The target is a UBP-type domain-containing protein.

Target sequence: MKSCSHLETITEPKPNTKGCEECLKMGDSWVHLRLCEECGHVGCCDDSKNKHATKHFHHTKHPIMRSLEPGETWGWCYVDEVMLDFS

Starting nanobody binder, numbered sequentially along the chain: QVQLVESGGALVQPGGSLRLSCAASGFTLSLIASRWYRQAPGKEREWVAGIALRTGRTSYEDSVEGRFTISRDDARNTVYLQMNSLKPEDTAVYYCTKLGVNYDYNTIRYYWGQGTQVTVSS

Modelled complex:
């Protein structure tokens, strides 16, 4: 398994919003939520119309997100392209 | 044998100060973050403060910002919460957490202490 070289960027921040930050501003909806583990941005997943979590990565290069869905423990490193487990 | 031990909880009058400690021992994983949570009777556990151990970056829940300070002593593997200007609404059990990483499996593990009681009352 490829080792992620960005695990130390995880800060476990307070989520900035209770929904997708950009979708809330524009009055749009999301399917699932992702938390940026560097800054606390909450964005919608790639199954959503707007894909704000991935757009946030492209704008900031913050490497790690995790699922905010109940019961899900997985995360993703966009830079190393590997799955993470928050257990 | 991994341990997180909180200490420093006490009964204190409004306006007083306390320093909580969270000592870590027995860890073989790299610890990357630490947090304080609190839980008042009949309420859900809430996040209070956090520190990223690599950078020293701190963050605080709005109602404690300016009154509480999270800090660390890396030599003692200890994280502190300095609580000033305490209010009755700060009464709760305070829990320390730490996040460790296992690079072999890209796993982030959460460790919790047993909690320490803080009571702010006359």
């Amino acid at each position: 398994m490829k080792s992620c070289s960005h695990l130390e960027t995880i800060t476990e921040p307070k989520p900035n919003t209770k929904g997708c930050e950009e979708c809330l501003k524009m009055g749009d909806s999301w399917v699932h939520l992702r938390l940026c583990e560097e800054c606390g941005h909450v964005g919608c997943c790639d199954d959503s119309k707007n894909k704000h979590a991935t757009k946030h990565f492209h704008h900031t290069k913050h490497p790690i997100m995790r699922s905010l869905e109940p019961g899900e423990t997985w995360g993703w490193c966009y830079v190393d392209e590997v799955m993470l487990d928050f257990s | 044998q991994v341990q997180l031990v909180e200490s420093g909880g006490a009964l204190v009058q409004p306006g007083g100060s306390l320093r909580l400690s969270c000592a870590a021992s027995g860890f073989t994983l790299s610890l990357i973050a630490s947090r304080w949570y609190r839980q008042a009777p009949g309420k859900e556990r809430e996040w209070v403060a956090g520190i990223a151990l690599r950078t020293g970056r701190t963050s605080y829940e709005d109602s404690v910002e300016g009154r509480f300070t999270i800090s660390r002593d890396d030599a003692r593997n200890t994280v502190y919460l300095q609580m000033n200007s305490l209010k009755p609404e700060d009464t709760a059990v305070y829990y320390c957490t730490k996040l460790g990483v296992n690079y072999d499996y890209n796993t982030i593990r959460y460790y919790w202490g047993q909690g320490t009681q803080v009571t702010v009352s006359s």

Every structure and outcome here is a model's prediction, not an experimental measurement.

## Variant 1

What happens when Y105E puts an acid in place of a tyrosine in the binder's CDR3?

Result: Predicted affinity is about the same, and the starting design remains the running best. The tyrosine has no consistent partner and the glutamate only grazes target M1, so little seems to depend on this side chain.

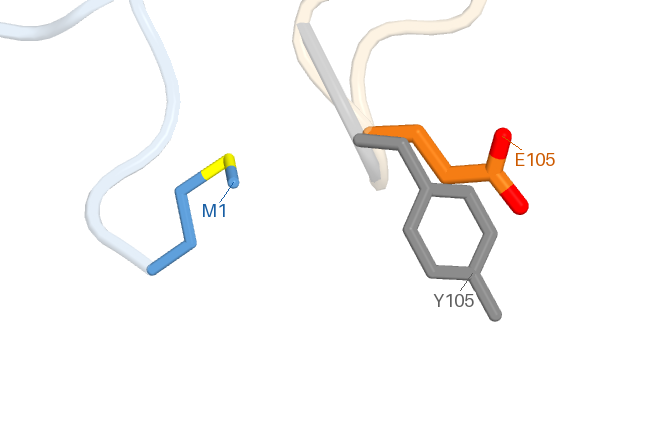
Y105E near target M1, with the old side chain gray, the new one orange and target residues blue. Here and below, any dashes link polar atoms that lie close in one sampled model; the text counts only contacts that most of the models share.

## Variant 2

What does R57S, which trades a long CDR2 arginine for a small serine, do?

Result: It leaves predicted affinity essentially unchanged and is not kept. The arginine only brushes target T11 and E38, which may be why a serine with no lasting contact serves equally well.

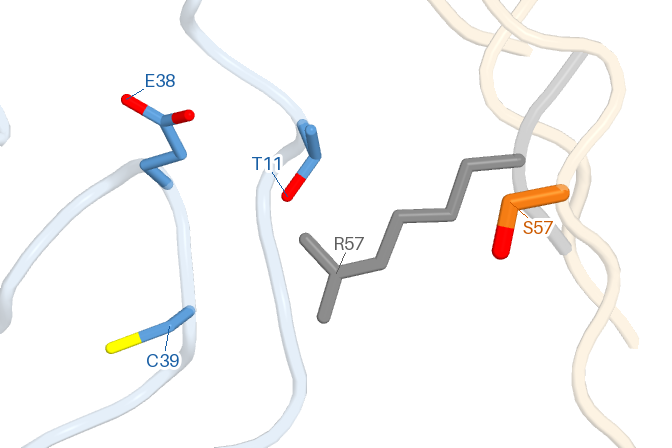
R57S with target T11, E38 and C39.

## Variant 3

How does the binder fare with L99Y in CDR3?

Result: Predicted affinity is lower, so leucine stays. Binder L99 rests against target E12, whereas the tyrosine variant cannot be placed reliably on the target. The larger, stiffer side chain may not fit beside that glutamate.

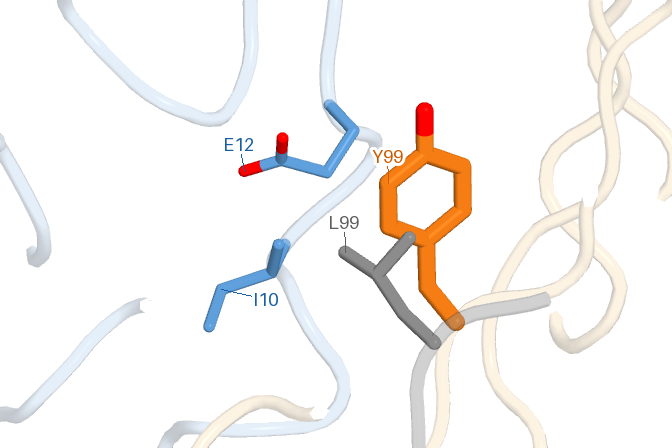
L99Y with target I10 and E12.

## Variant 4

V101W enlarges a hydrophobic CDR3 side chain. What follows?

Result: Predicted affinity is far lower, and the substitution is dropped. Binder V101 makes a nonpolar contact with L7 in a target helix. With tryptophan, no dependable binding arrangement emerges, possibly because its double ring needs more room than the site offers.

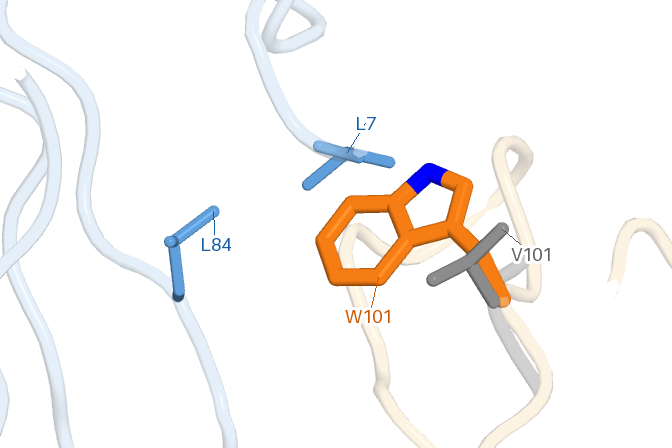
V101W with target L7 and L84.

## Variant 5

What is the effect of reversing a CDR2 charge with R54D?

Result: The variant has lower predicted affinity and is set aside. Binder R54 lies against target E8, but the aspartate variant's placement is uncertain. Repulsion between neighboring acids is a plausible cause.

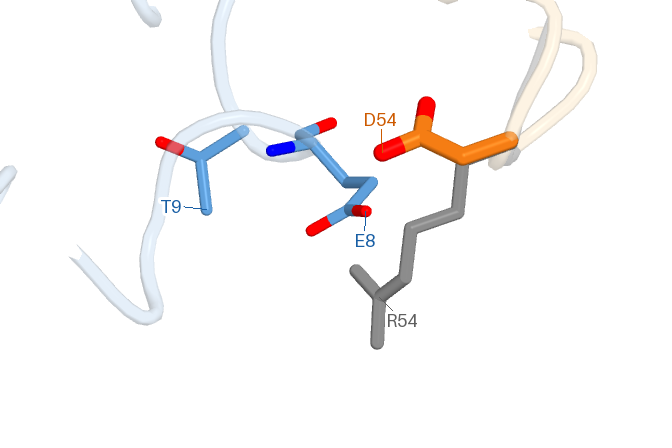
R54D laid onto the earlier design's pose, with target E8 and T9.

## Variant 6

R35K exchanges one positive side chain for another in CDR1. How does it compare?

Result: Predicted affinity is higher, making this the running best. Arginine lies against target E12 and hydrogen-bonds to its backbone. Lysine also lies against E12, but forms a salt bridge with its side chain instead.

Elsewhere, binder A33 now meets target E12, and binder R57 touches target C39 and hydrogen-bonds to its backbone. The shorter lysine may position its charge better while letting its neighbors settle closer.

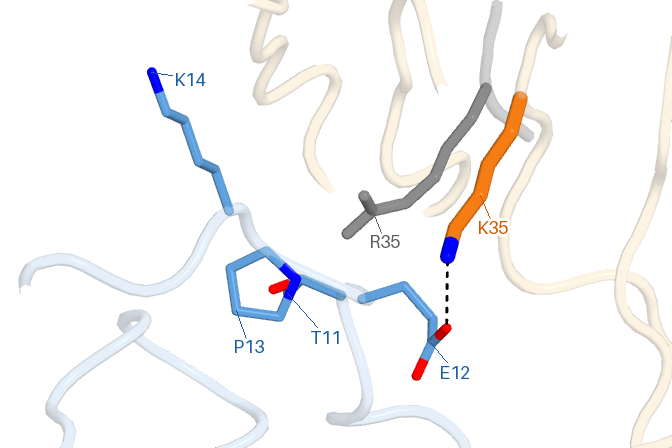
R35K with target T11, E12, P13 and K14.

## Variant 7

With K35 carried forward, what does V101R do in the binder's CDR3?

Result: Predicted affinity is much lower, so valine is retained. Arginine still touches target L7, but binder Y103 loses its contact with that leucine and its backbone hydrogen bond to target S3. Binder N106 also stops resting against target C4. Together with the tryptophan result, this suggests that the loop accommodates large side chains poorly at position 101.

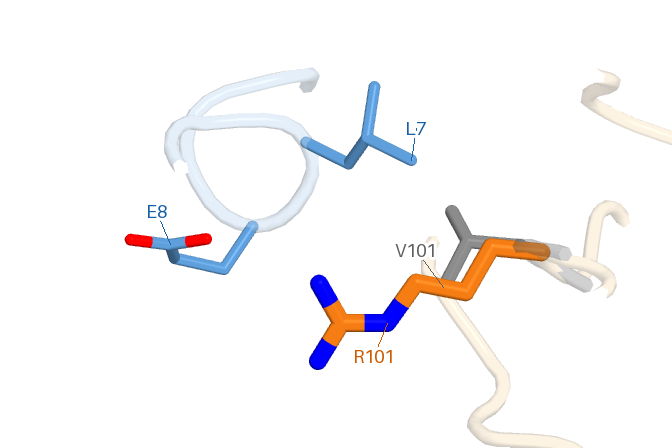
V101R with target L7 and E8.

## Variant 8

What comes of combining K35N in CDR1, A52Y in CDR2 and I108H in CDR3?

Result: The combination gives far lower predicted affinity, and none of it is kept. In the running best, binder K35 pairs with target E12 and binder A52 touches target T11. Binder I108 sits against target I10 and F86, with backbone-to-backbone hydrogen bonds to target D85 and S87.

The variant has no trustworthy modelled complex. Lost charge, added bulk or a polar ring at a hydrophobic site could each contribute, and their effects cannot be separated.

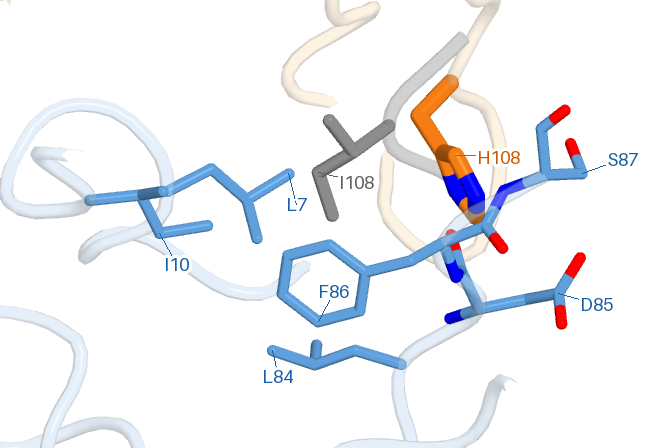
I108H laid onto the earlier design's pose, with target L7, I10 and L84 through S87.

## Variant 9

How does Y103R, from aromatic to positively charged, affect CDR3?

Result: Predicted affinity barely moves, and tyrosine stays. Both residues touch target L7 and make a backbone hydrogen bond to target S3. The hydrogen bond to target E8 becomes a salt bridge, apparently an even trade.

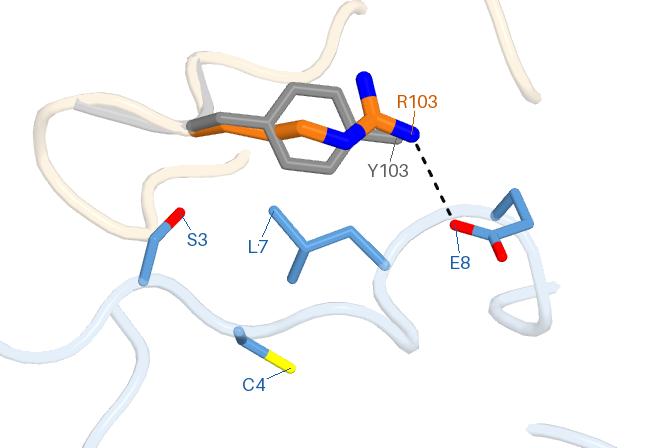
Y103R with target S3, C4, L7 and E8.

## Variant 10

What does R57S do in CDR2 now that the binder carries K35?

Result: Again predicted affinity is about level, and the running best stands. Here the arginine hydrogen-bonds to the backbones of target E38 and C39 and leans on the latter, while serine makes no stable contact. The contacts do not explain why this loss costs so little.

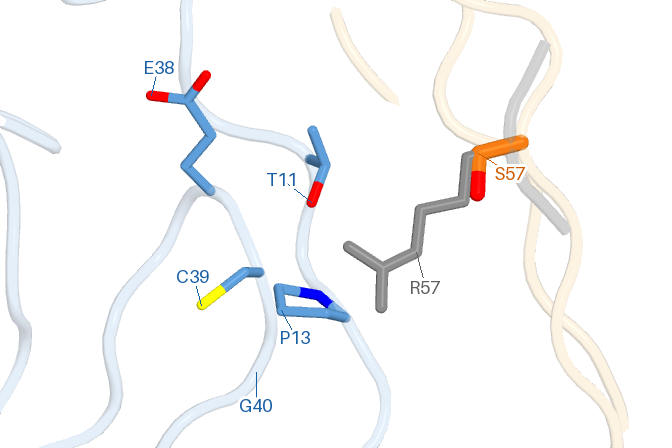
R57S with target T11, P13, E38, C39 and G40.

## Variant 11

S30K in CDR1, R57D in CDR2 and N106E in CDR3 each alter a charge. What is their joint effect?

Result: Predicted affinity is lower, and all three are discarded. At binder position 30, a hydrogen bond to target E8 becomes a salt bridge. Binder D57 lacks the arginine's bonds to target E38 and C39. Binder E106 still touches target S3 and bonds to the C4 backbone, but loses the asparagine's hydrogen bonds to target K2 and D85 and its packing against C4 and L84.

Binder Y103 also loses its bond to target S3, although binder I108 and Y110 gain contacts. Disruption around position 106 may outweigh the gains, but no substitution is isolated here.

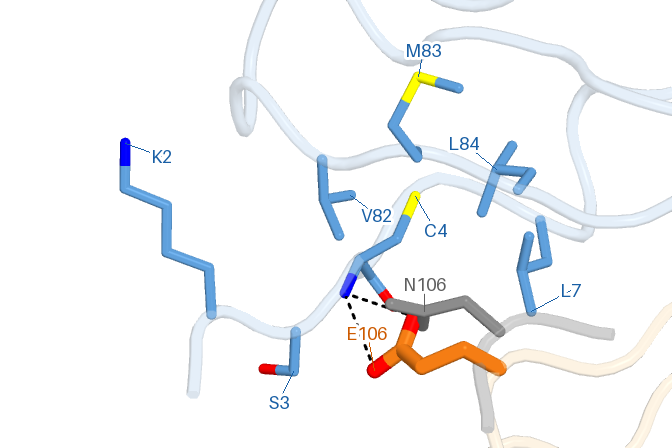
N106E with target K2, S3, C4, L7 and V82 through L84.

## Variant 12

What happens when N106M alone replaces that CDR3 amide with a nonpolar side chain?

Result: Lower predicted affinity follows, so asparagine remains. Methionine preserves the contacts with target S3, C4 and L84 and the backbone pairing with target D85. The hydrogen bonds to the target's K2 and C4 backbones disappear, as do backbone bonds from binder Y60 to target K14 and binder Y103 to target S3. The amide probably anchors the target's N-terminal segment in a way that packing cannot replace.

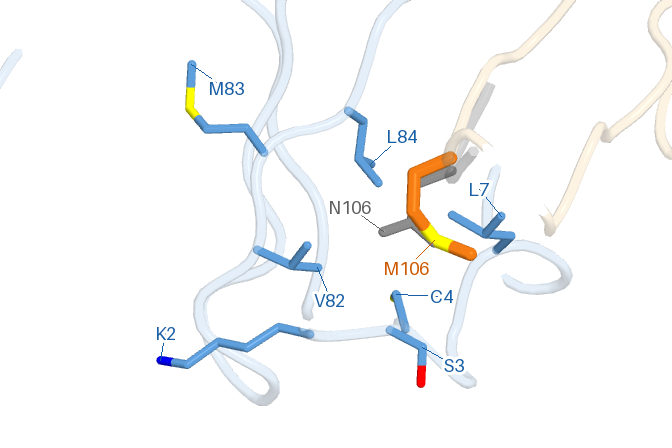
N106M with target K2, S3, C4, L7 and V82 through L84.

## Variant 13

How does the binder respond to A52V, a small increase in bulk in CDR2?

Result: Its predicted affinity is lower, and alanine is kept. Both residues touch target T11. With valine, binder K35 and Y110 gain contacts with target E12, but binder A33 loses its own, and binder R57 parts from target C39. The branched side chain may shift how the surfaces meet.

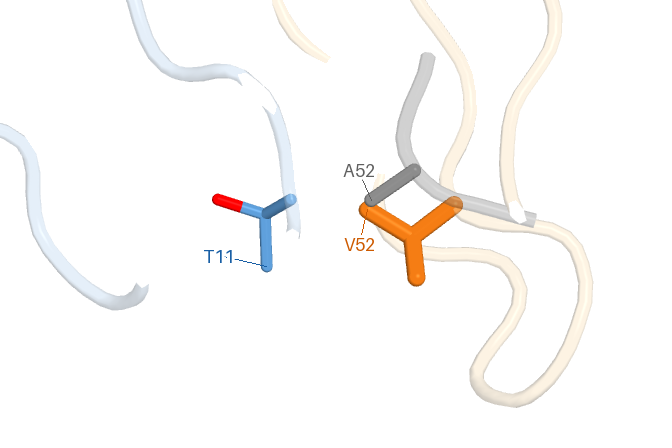
A52V with target T11.

## Variant 14

I32T makes a CDR1 side chain smaller and more polar. What is the outcome?

Result: Predicted affinity comes out lower, leaving the running best in place. Isoleucine lies against target E8 and I10. Threonine keeps the E8 contact but trades nonpolar contact with I10 for a hydrogen bond to its backbone.

Binder K35 exchanges its salt bridge for hydrogen bonds to the backbones of target T11 and E12. Binder A33 shifts from target E12 to T11, which binder A52 no longer touches. The added hydrogen bonds seem not to repay these losses.

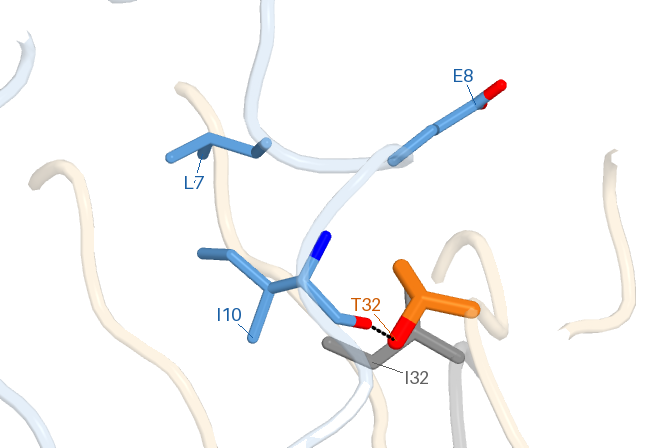
I32T with target L7, E8 and I10.

## Variant 15

What does adding an aromatic ring to CDR3 through T107F do?

Result: Predicted affinity is far lower, so threonine stays. It only skims target D85 and S87, whereas phenylalanine presses against D85. Binder Y110 gains contact with target E12, but binder A33, R57 and Y60 lose interactions with target E12, C39 and K14, respectively. These scattered losses suggest that the ring nudges the whole binder out of position.

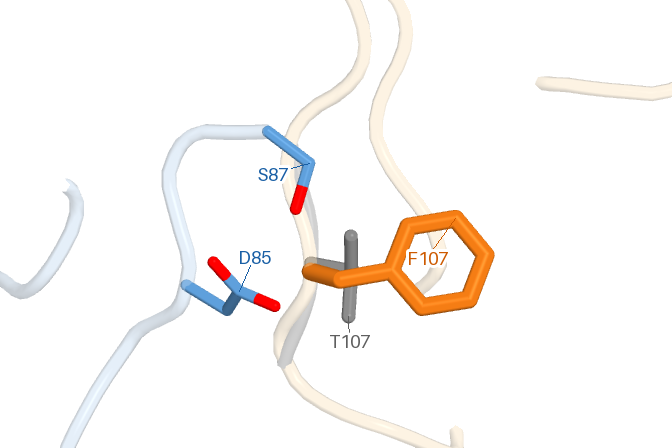
T107F with target D85 and S87.

## Variant 16

I32V shortens a CDR1 side chain by one carbon. How does it fare?

Result: With higher predicted affinity, it becomes the running best. Valine keeps the contact with target I10 and gives up the one with target E8. Since the similarly sized threonine fares worse than isoleucine, the site seems to favor a side chain that is both compact and nonpolar.

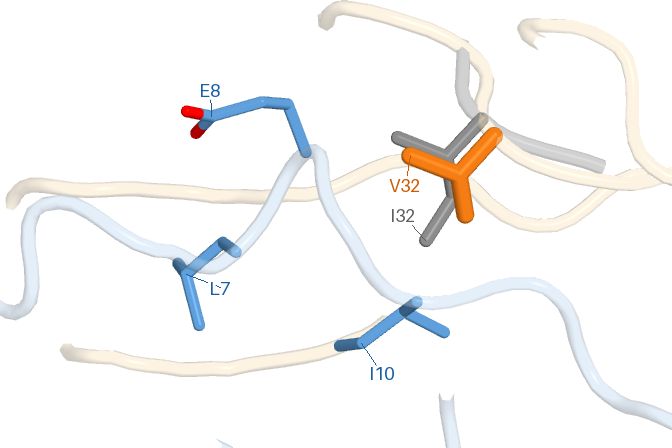
I32V with target L7, E8 and I10.

## Variant 17

In the binder carrying V32 and K35, what follows from Y110L in CDR3?

Result: Predicted affinity is much lower, and tyrosine is retained. It hydrogen-bonds to target E12 and R66 and rests against target F86 and S87, whereas leucine merely touches E12. Despite some new contacts elsewhere, binder V32, A33 and W47 separate from target I10, E12 and K14, respectively. Both the ring and the hydroxyl may matter.

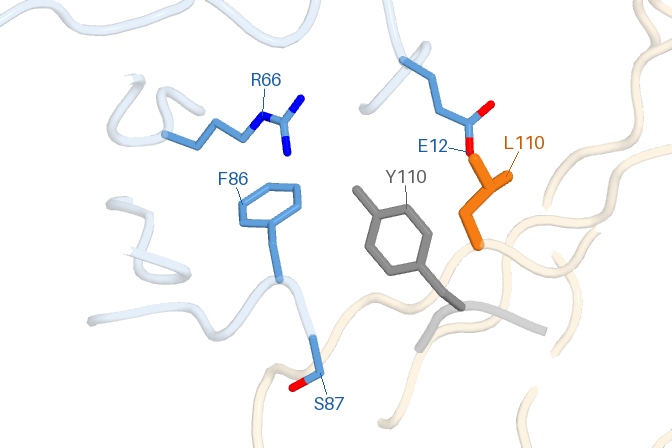
Y110L with target E12, R66, F86 and S87.

## Variant 18

What happens with L29S in CDR1, L53V in CDR2 and Y105D in CDR3 together?

Result: Predicted affinity is higher, and all three enter the running best. Binder Y105 only grazes target M1, and otherwise none of these residues, old or new, consistently touches the target. Binder R54 trades a hydrogen bond to the target E8 backbone for a salt bridge with target E38, while binder R57 loses its bond to target C39. The benefit may be indirect, and no single substitution can be credited.

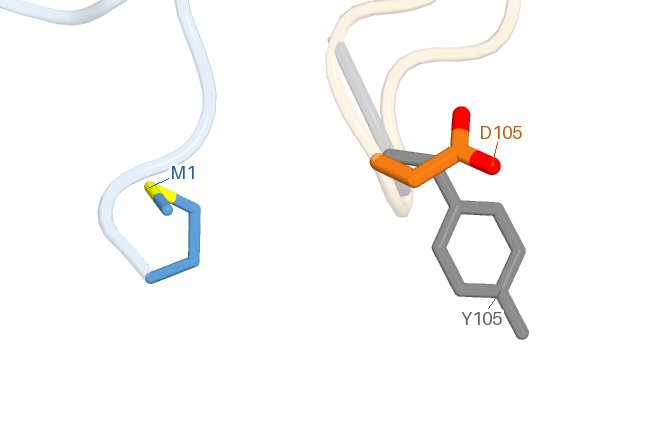
Y105D with target M1.

## Variant 19

How does Y110W, which gives CDR3 a larger aromatic ring, compare?

Result: It gives far lower predicted affinity and is not adopted. Tryptophan still hydrogen-bonds to target E12 and now lies against it, but loses the tyrosine's contact with target S87. Binder K35 gains a bond to the target E12 backbone, while binder A33 loses touch with that residue. These modest changes do not fully explain the drop, though the leucine result also points to a need for tyrosine's particular shape.

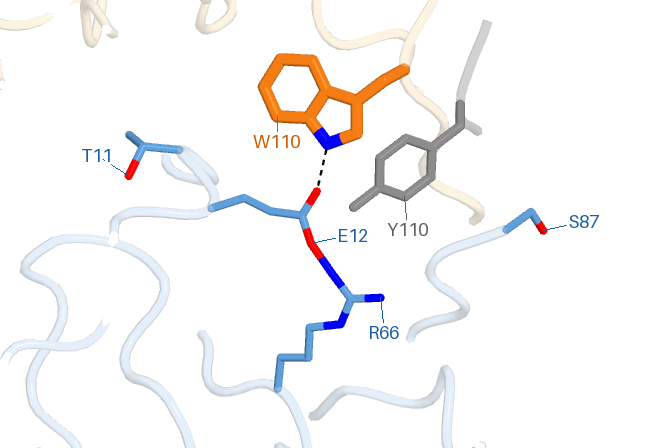
Y110W with target T11, E12, R66 and S87.

## What the predictions favor

The overall best design carries L29S, I32V, R35K, L53V and Y105D, and its predicted affinity is far higher than the starting design's.

Final sequence: QVQLVESGGALVQPGGSLRLSCAASGFTSSLVASKWYRQAPGKEREWVAGIAVRTGRTSYEDSVEGRFTISRDDARNTVYLQMNSLKPEDTAVYYCTKLGVNYDDNTIRYYWGQGTQVTVSS

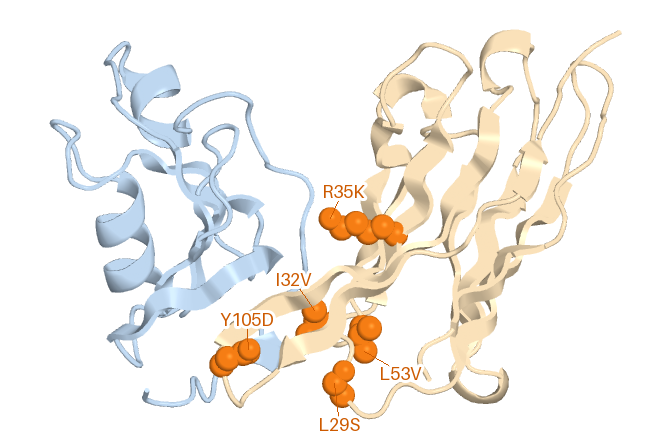
The final complex, with the target pale blue, the binder pale orange and side chains that differ from the start as orange spheres.

Around target E12, the predictions favor a binder with lysine at 35 for a salt bridge, leucine at 99 for packing and tyrosine at 110 for a hydrogen bond. Compact nonpolar side chains suit the adjoining stretch: binder V101 against target L7, V32 against target I10 and A52 against target T11.

In CDR3, binder N106 supplies an amide for the target's K2 and C4 backbones. Binder N106 and I108 pair with the target's terminal strand, and I108 adds hydrophobic contact, though it is never tested alone. Near the target's acids, the binder does better with arginine than aspartate at 54 and accepts tyrosine or arginine at 103. Binder positions 57 and 105 appear tolerant.

The predictions disfavor extra bulk at binder positions 52, 99, 101 and 107, threonine at 32, methionine at 106, and leucine or tryptophan at 110.